Researcher: The target is bacterial peptide methionine sulfoxide reductase MsrA, which repairs oxidized methionine. The binder is a 74-residue minibinder.

Target sequence: MSEIAVFGAGCFWGVEERFRTLSGVNSTEVGYCGGNLPNPSYKEVCTGTTDHAEVVKIDFNPRDITYRELLDIFFRSHNPTTLNRQGPDVGTQYRSVVFYSTEEQKVIAEEVLKEQQESGRFDLPIVTQIVELNNYFAAEEYHQKYLYKKGVTSCGL

Starting binder: MTPKQRALRTVRDRGEDMFALGDQNFYDRLMYDARNYLRATGFPDLGQEVFDRGYNNPFESYDEFDRYLRRLAR

Co-folded model of the target and the binder:
């Protein structure tokens, strides 16, 4: 049994490694999503002009880890209060975003965002976008499981 | 430390991380990220100058990149 979650939280290398190792995650793929350029290259996305977010696509077994649990990890693992930015990485490609696949996912994402905002954990408003999954393109094979293949664990998470 | 010096130090630190990965494919990313960061922190002309230098005459090492940015910070 599998379900798909798609998140952007800054540079996708570290985001992928964070989710790839979780029990209940079947596989991950990094990609580009939500922009206006079909089949973009990494170089094109790096210009900051395509409106694509760097994202991780997570294939998970909802019996082993829930969409809500993935969202809890998502909000814990980056700064969701900085518009179009993650730390020193500035641009729309680095935005905090949830791309939902189903109405149930949309409802859960909105609930978790509200809980996180009300928790007192963040000093600034959460700016995470919650949008319908559209225009997803897998990134080049070179980027897939990048930190794992390099044996490095430090890319912003 | 002046605001300009702080912004350039952040760019140098990011460059150290990127060059340490040893992956030439991230050179373009570093140049765009540096420009965008300097623009966002109030130094758009400086950001464009750094980008143009790195695009037209690519830095061959982190040490060259770091020395260049330190000169700009003076």
């Amino acid at each position: 049994m599998s379900e798909i979650a798609v998140f952007g939280a800054g540079c996708f290398w570290g985001v992928e490694e964070r989710f790839r190792t979780l029990s209940g995650v079947n596989s991950t793929e990094v990609g580009y999503c939500g922009g206006n350029l079909p089949n973009p290259s990494y170089k094109e996305v790096c210009t900051g002009t395509t409106d694509h977010a760097e994202v991780v696509k997570i294939d998970f077994n909802p019996r082993d880890i829930t969409y809500r649990e993935l969202l809890d990890i998502f909000f814990r693992s980056h700064n969701p209060t900085t518009l179009n930015r993650q730390g020193p990485d500035v641009g729309t490609q680095y935005r905090s975003v949830v791309f939902y696949s189903t109405e149930e996912q949309k409802v859960i994402a909105e609930e978790v965002l509200k809980e996180q905002q009300e928790s007192g954990r963040f000093d600034l408003p959460i700016v995470t976008q919650i949008v319908e999954l559209n225009n997803y393109f897998a990134a080049e094979e070179y980027h897939q499981k990048y930190l794992y293949k390099k044996g490095v664990t430090s890319c912003g998470l | 430390m002046t605001p300009k010096q702080r912004a350039l130090r952040t760019v140098r630190d990011r460059g150290e991380d990127m060059f340490a990965l040893g992956d030439q494919n991230f050179y373009d990313r570093l140049m765009y990220d540096a420009r965008n960061y300097l623009r966002a922190t109030g130094f758009p002309d400086l950001g464009q100058e750094v980008f143009d230098r790195g695009y037209n005459n690519p830095f061959e090492s982190y040490d060259e990149f770091d020395r260049y940015l330190r000169r700009l910070a003076r």

What is the site like?

Modeller: It combines the target's aromatic Trp13, Tyr42, Tyr94, Tyr142 and Tyr146 with charged residues such as Asp89 and Lys150. All structures and binding changes here are computed predictions, not observations.

Researcher: Binder Arg29, in helix 2, touches target Cys11, Tyr42 and Cys46, hydrogen-bonds to Tyr42 and Tyr94, and forms a salt bridge with Asp89. Which way does Arg29→Tyr move binding?

Modeller: Downward: predicted binding deteriorates. The mutant has no reliable pose, but tyrosine probably cannot replace arginine's charge and network of hydrogen bonds.

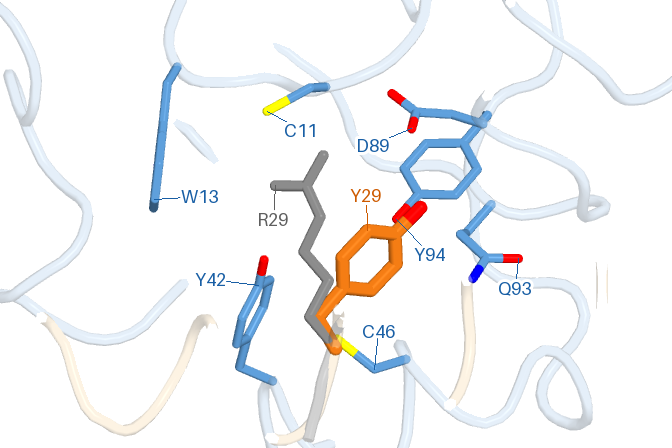
Arg29→Tyr overlaid on the earlier pose near target Tyr42, Asp89 and Tyr94, with the old side chain gray, the new orange and target residues blue. The close-ups each come from a single predicted structure, whose polar contacts are dashed; the text follows the consensus of the predictions, so the two can differ.

Researcher: Binder Arg35, in helix 2, only grazes target Thr47. Is Arg35→Tyr expected to increase affinity?

Modeller: No, a decrease is expected. The mutant's placement is uncertain, and so slight an original contact does not explain the loss.

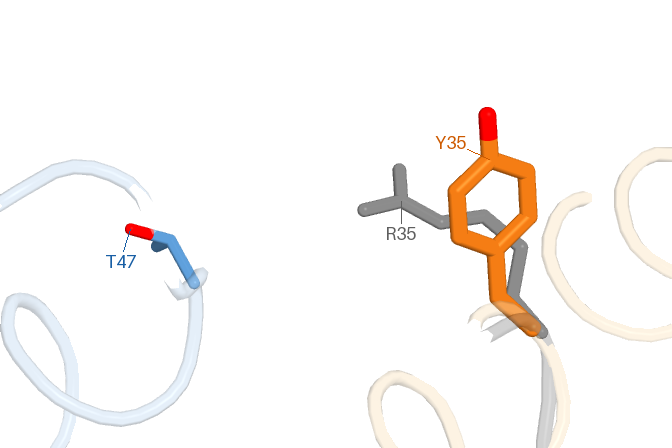
Arg35→Tyr overlaid on the earlier pose beside target Thr47.

Researcher: Binder Phe26, in helix 2, rests against target Trp13, Tyr42, Tyr142, His143 and Tyr146. How is binding affected by Phe26→Ala?

Modeller: Very positively, in the prediction, and this becomes the running best. Alanine keeps only the Trp13 contact, and binder Arg29 and Asn36 lose some interactions. However, binder Asp23 now reaches target Tyr146 and Lys150, and binder Asn25 meets target Tyr42. Despite its many contacts, the ring may have kept its neighbours from settling against the target.

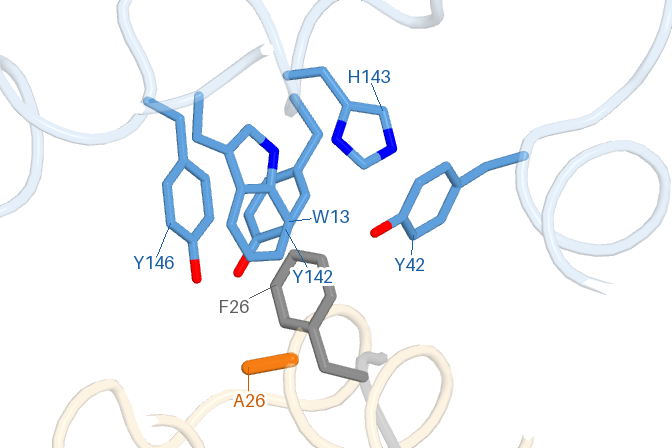
Phe26→Ala among target Trp13, Tyr42, Tyr142, His143 and Tyr146.

Researcher: Binder Leu21, in helix 1, now nestles against target Trp13, Tyr146 and Lys150, its backbone hydrogen-bonding to that lysine. Would Leu21→Pro hurt the binder's grip?

Modeller: Yes, it would greatly weaken predicted binding, and no dependable pose emerges. Proline likely gives up leucine's hydrophobic reach and distorts the helical backbone.

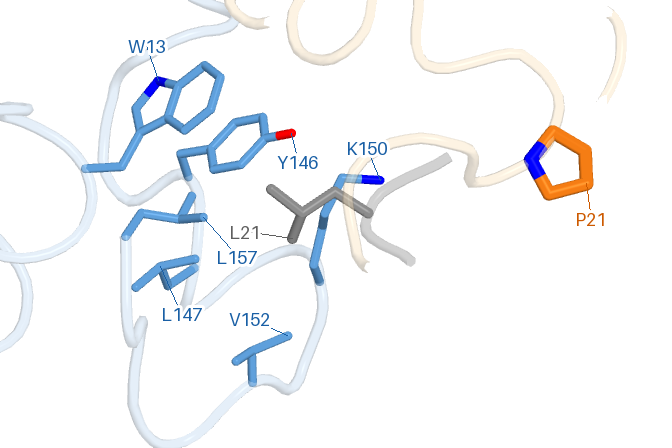
Leu21→Pro overlaid on the earlier pose near target Trp13, Tyr146 and Lys150.

Researcher: The binder's loop residue Asp23 touches and hydrogen-bonds to target Tyr142 and Tyr146, and pairs with Lys150. With Asp23→Met, is binding tightened or loosened?

Modeller: Much loosened, by the look of the prediction, with no clear bound arrangement. Methionine lacks the compact carboxylate that presumably anchors this loop.

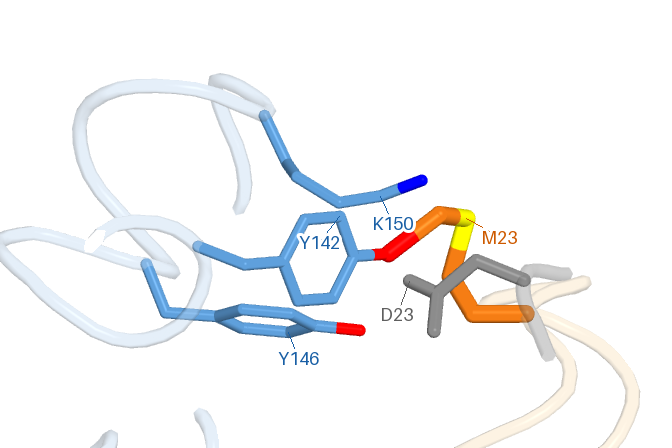
Asp23→Met beside target Tyr142, Tyr146 and Lys150.

Researcher: Starting from those same aspartate contacts, which direction does binding take with Asp23→Tyr?

Modeller: Sharply downward, as modelled, and the pose is unresolved. Tyrosine can hydrogen-bond, but it cannot form the salt bridge and is probably too bulky here.

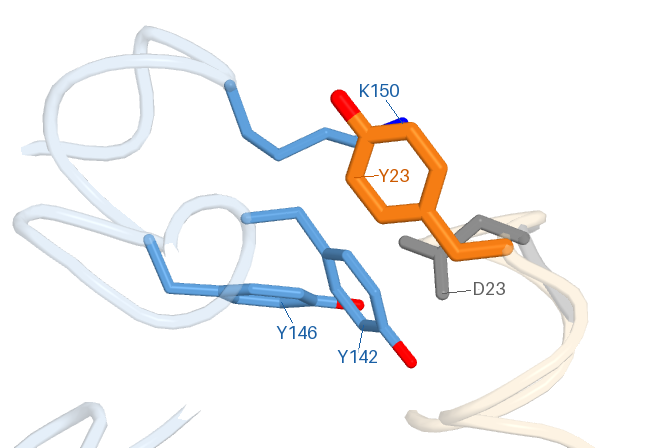
Asp23→Tyr beside target Tyr142, Tyr146 and Lys150.

Researcher: Is Asp23→Arg, replacing the same partner of target Lys150, expected to raise affinity?

Modeller: No, a large decrease is expected. There is no trustworthy pose, though a long, positive side chain would plausibly repel that lysine.

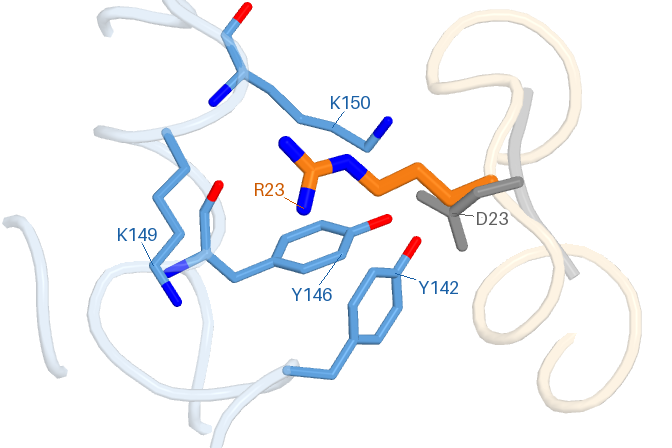
Asp23→Arg overlaid on the earlier pose near target Tyr142, Tyr146, Lys149 and Lys150.

Researcher: Back at binder Leu21, against target Trp13, Tyr146 and Lys150, how does Leu21→Tyr affect binding?

Modeller: Very negatively, the model predicts, without placing the binder reliably. A rigid ring with a polar tip may not fit the space leucine fills.

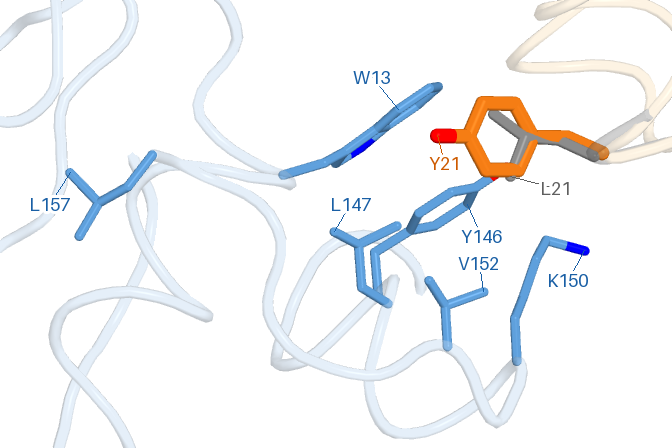
Leu21→Tyr near target Trp13, Tyr146, Lys150 and Leu157.

Researcher: Binder Asn25, early in helix 2, contacts target Tyr42, Tyr142 and His143. Would Asn25→Pro hurt the grip?

Modeller: No, it is predicted to improve it, and it joins Phe26→Ala in the running best. Proline lies against target Trp13 and Tyr142. Its nonpolar ring probably suits these aromatics, and proline is often comfortable in a helix's first turn, where it may steady the backbone.

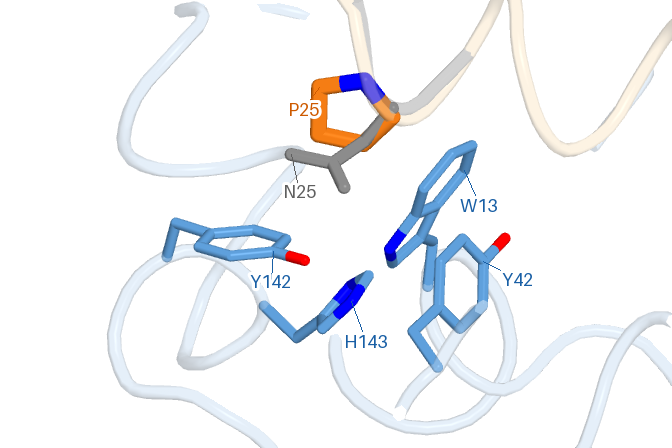
Asn25→Pro among target Trp13, Tyr42, Tyr142 and His143.

Researcher: Binder Thr41, in helix 2, has no lasting contact with the target. Does Thr41→Glu tighten or loosen binding?

Modeller: Seemingly neither, as computed, so threonine stays. Glutamate forms a salt bridge with target Arg85, while binder Arg14 loses its hydrogen bond to the backbone of target Gly156. The two may offset each other.

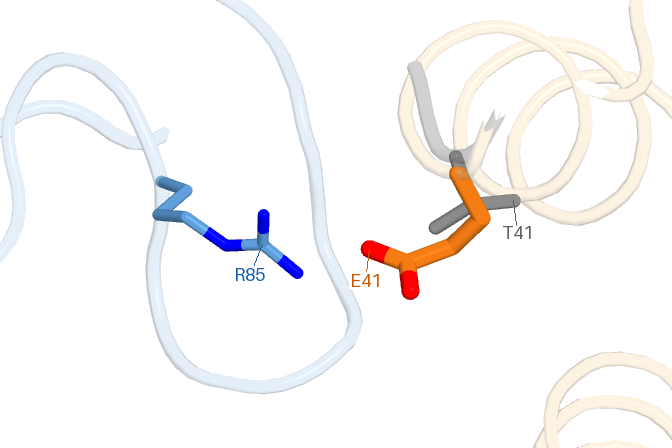
Thr41→Glu beside target Arg85.

Researcher: Binder Asn36, in helix 2, currently hydrogen-bonds to the backbone of target Cys46. Which way does binding go with Asn36→Tyr?

Modeller: Steeply downward in the prediction, leaving the pose in doubt. The large ring probably crowds a spot where a small amide can approach the target's backbone.

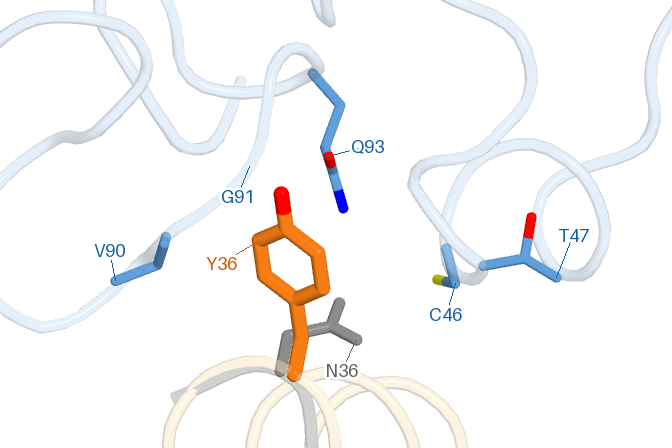
Asn36→Tyr near target Cys46, Thr47 and Val90.

Researcher: Binder Asp33, in helix 2, touches and hydrogen-bonds to target Tyr94 and lies near target Asp89. Is Asp33→Asn expected to increase affinity?

Modeller: Yes, an increase is expected, and the running best takes it on. Asparagine keeps the Tyr94 interactions and hydrogen-bonds to Asp89. Replacing repulsion between two acids with a hydrogen bond apparently outweighs losses elsewhere, including binder Arg29's salt bridge to target Asp89.

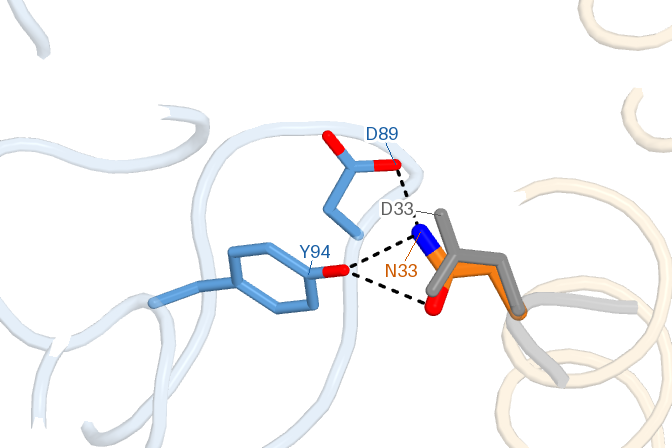
Asp33→Asn beside target Asp89 and Tyr94.

Researcher: Binder Asp23 now touches and hydrogen-bonds to target Tyr146 and still pairs with Lys150. How is binding affected by Asp23→Glu?

Modeller: Very negatively, according to the prediction. Glutamate keeps the salt bridge and hydrogen-bonds to target Tyr142 and Tyr146. But binder Pro25 and Arg29 lose hydrogen bonds to target Tyr42, and Arg29 switches its salt bridge from target Glu54 to Asp89. The extra length seems to shift the neighbouring interface, so charge alone is not enough.

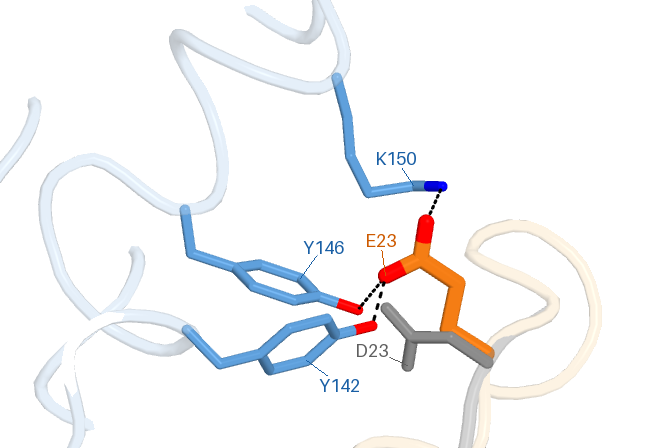
Asp23→Glu beside target Tyr142, Tyr146 and Lys150.

Researcher: Binder Ser61 sits in a loop without any consistent target contact. Would Ser61→Asp hurt the grip?

Modeller: No, predicted binding holds steady, and serine is retained. Aspartate does not engage the target either, which probably explains the indifference.

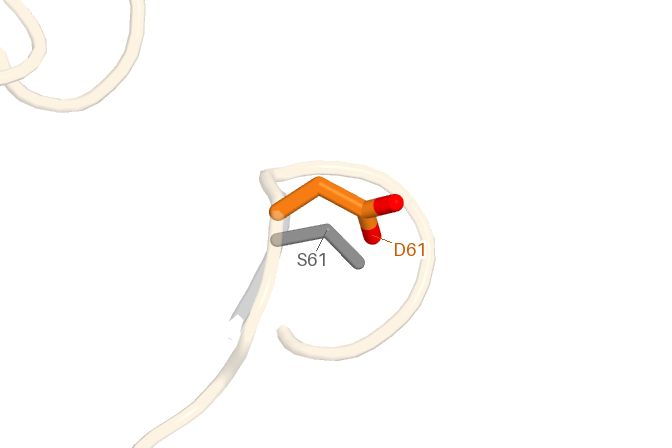
Ser61→Asp, with no target residue near enough to draw.

Researcher: Binder Ala26 touches target Trp13. With Ala26→Leu, is binding tightened or loosened?

Modeller: Greatly loosened, by the look of the model. Leucine still meets Trp13, and binder Arg29 regains target Asp89. However, binder Leu21 loses its packing against target Trp13 and Tyr146 and its backbone hydrogen bond to Lys150. As with phenylalanine, bulk here appears to cost the neighbours their contacts.

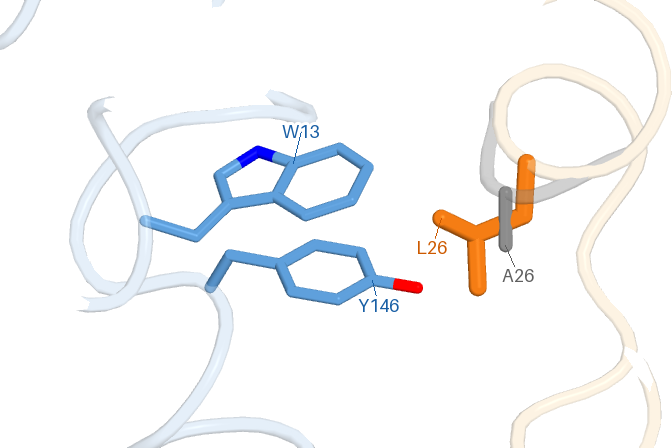
Ala26→Leu beside target Trp13 and Tyr146.

Researcher: With binder Asp23 holding target Tyr146 and Lys150, in which direction does Asp23→Lys send binding?

Modeller: Far downward, as predicted. Lysine finds no stable partner, and binder Pro25 loses its hydrogen bond to target Tyr42, although Pro25 and binder Asp28 gain other contacts. The longer, positive side chain is likely pushed away by target Lys150.

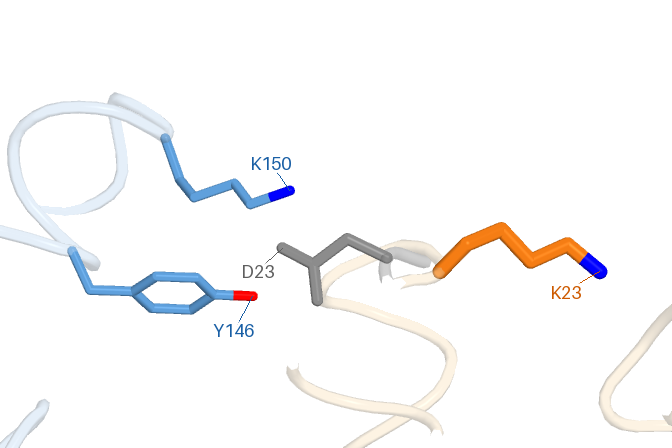
Asp23→Lys beside target Tyr146 and Lys150.

Researcher: Binder Tyr32, in helix 2, leans on target Cys46 and Thr47. Is Tyr32→Trp expected to increase affinity?

Modeller: No, essentially no change is expected, so tyrosine stays. Tryptophan covers the same residues, while binder Arg35 loses a hydrogen bond to the backbone of target Thr47. Either ring seems adequate.

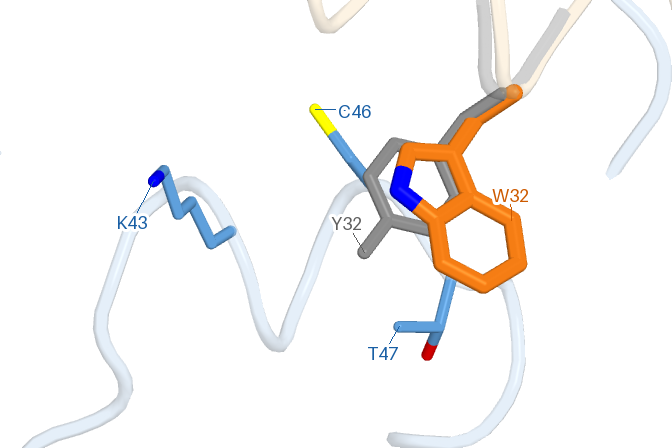
Tyr32→Trp near target Lys43, Cys46 and Thr47.

Researcher: Which design ranks best overall?

Modeller: Asn25→Pro/Phe26→Ala/Asp33→Asn, which has a confidently modelled interface and is predicted to bind far better than the start.

Its sequence: MTPKQRALRTVRDRGEDMFALGDQPAYDRLMYNARNYLRATGFPDLGQEVFDRGYNNPFESYDEFDRYLRRLAR

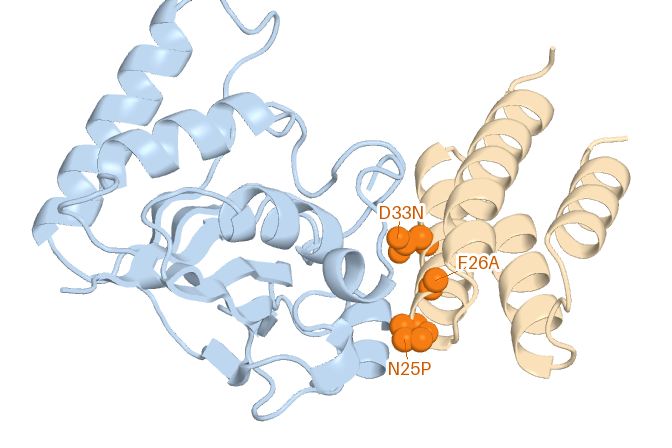
The whole complex, with the target pale blue, the binder pale orange and the Asn25→Pro/Phe26→Ala/Asp33→Asn side chains as orange spheres.

Researcher: What does this target want from a binder?

Modeller: The predictions favor a close fit around target Trp13, with leucine at binder position 21, proline at 25 and a small alanine at 26. At binder position 23 they favor aspartate, whose charge and short reach both seem to suit target Tyr146 and Lys150.

Along helix 2, they favor binder Arg29 reaching target Tyr42, Glu54 and Tyr94, a neutral amide at 33 beside target Asp89, and either tyrosine or tryptophan at 32. The substitutions at binder positions 41 and 61 make little predicted difference.

On the binder, they argue against bulk at 26, proline or tyrosine at 21, tyrosine at 29, 35 or 36, a negative charge at 33, and every replacement tried for Asp23, even glutamate.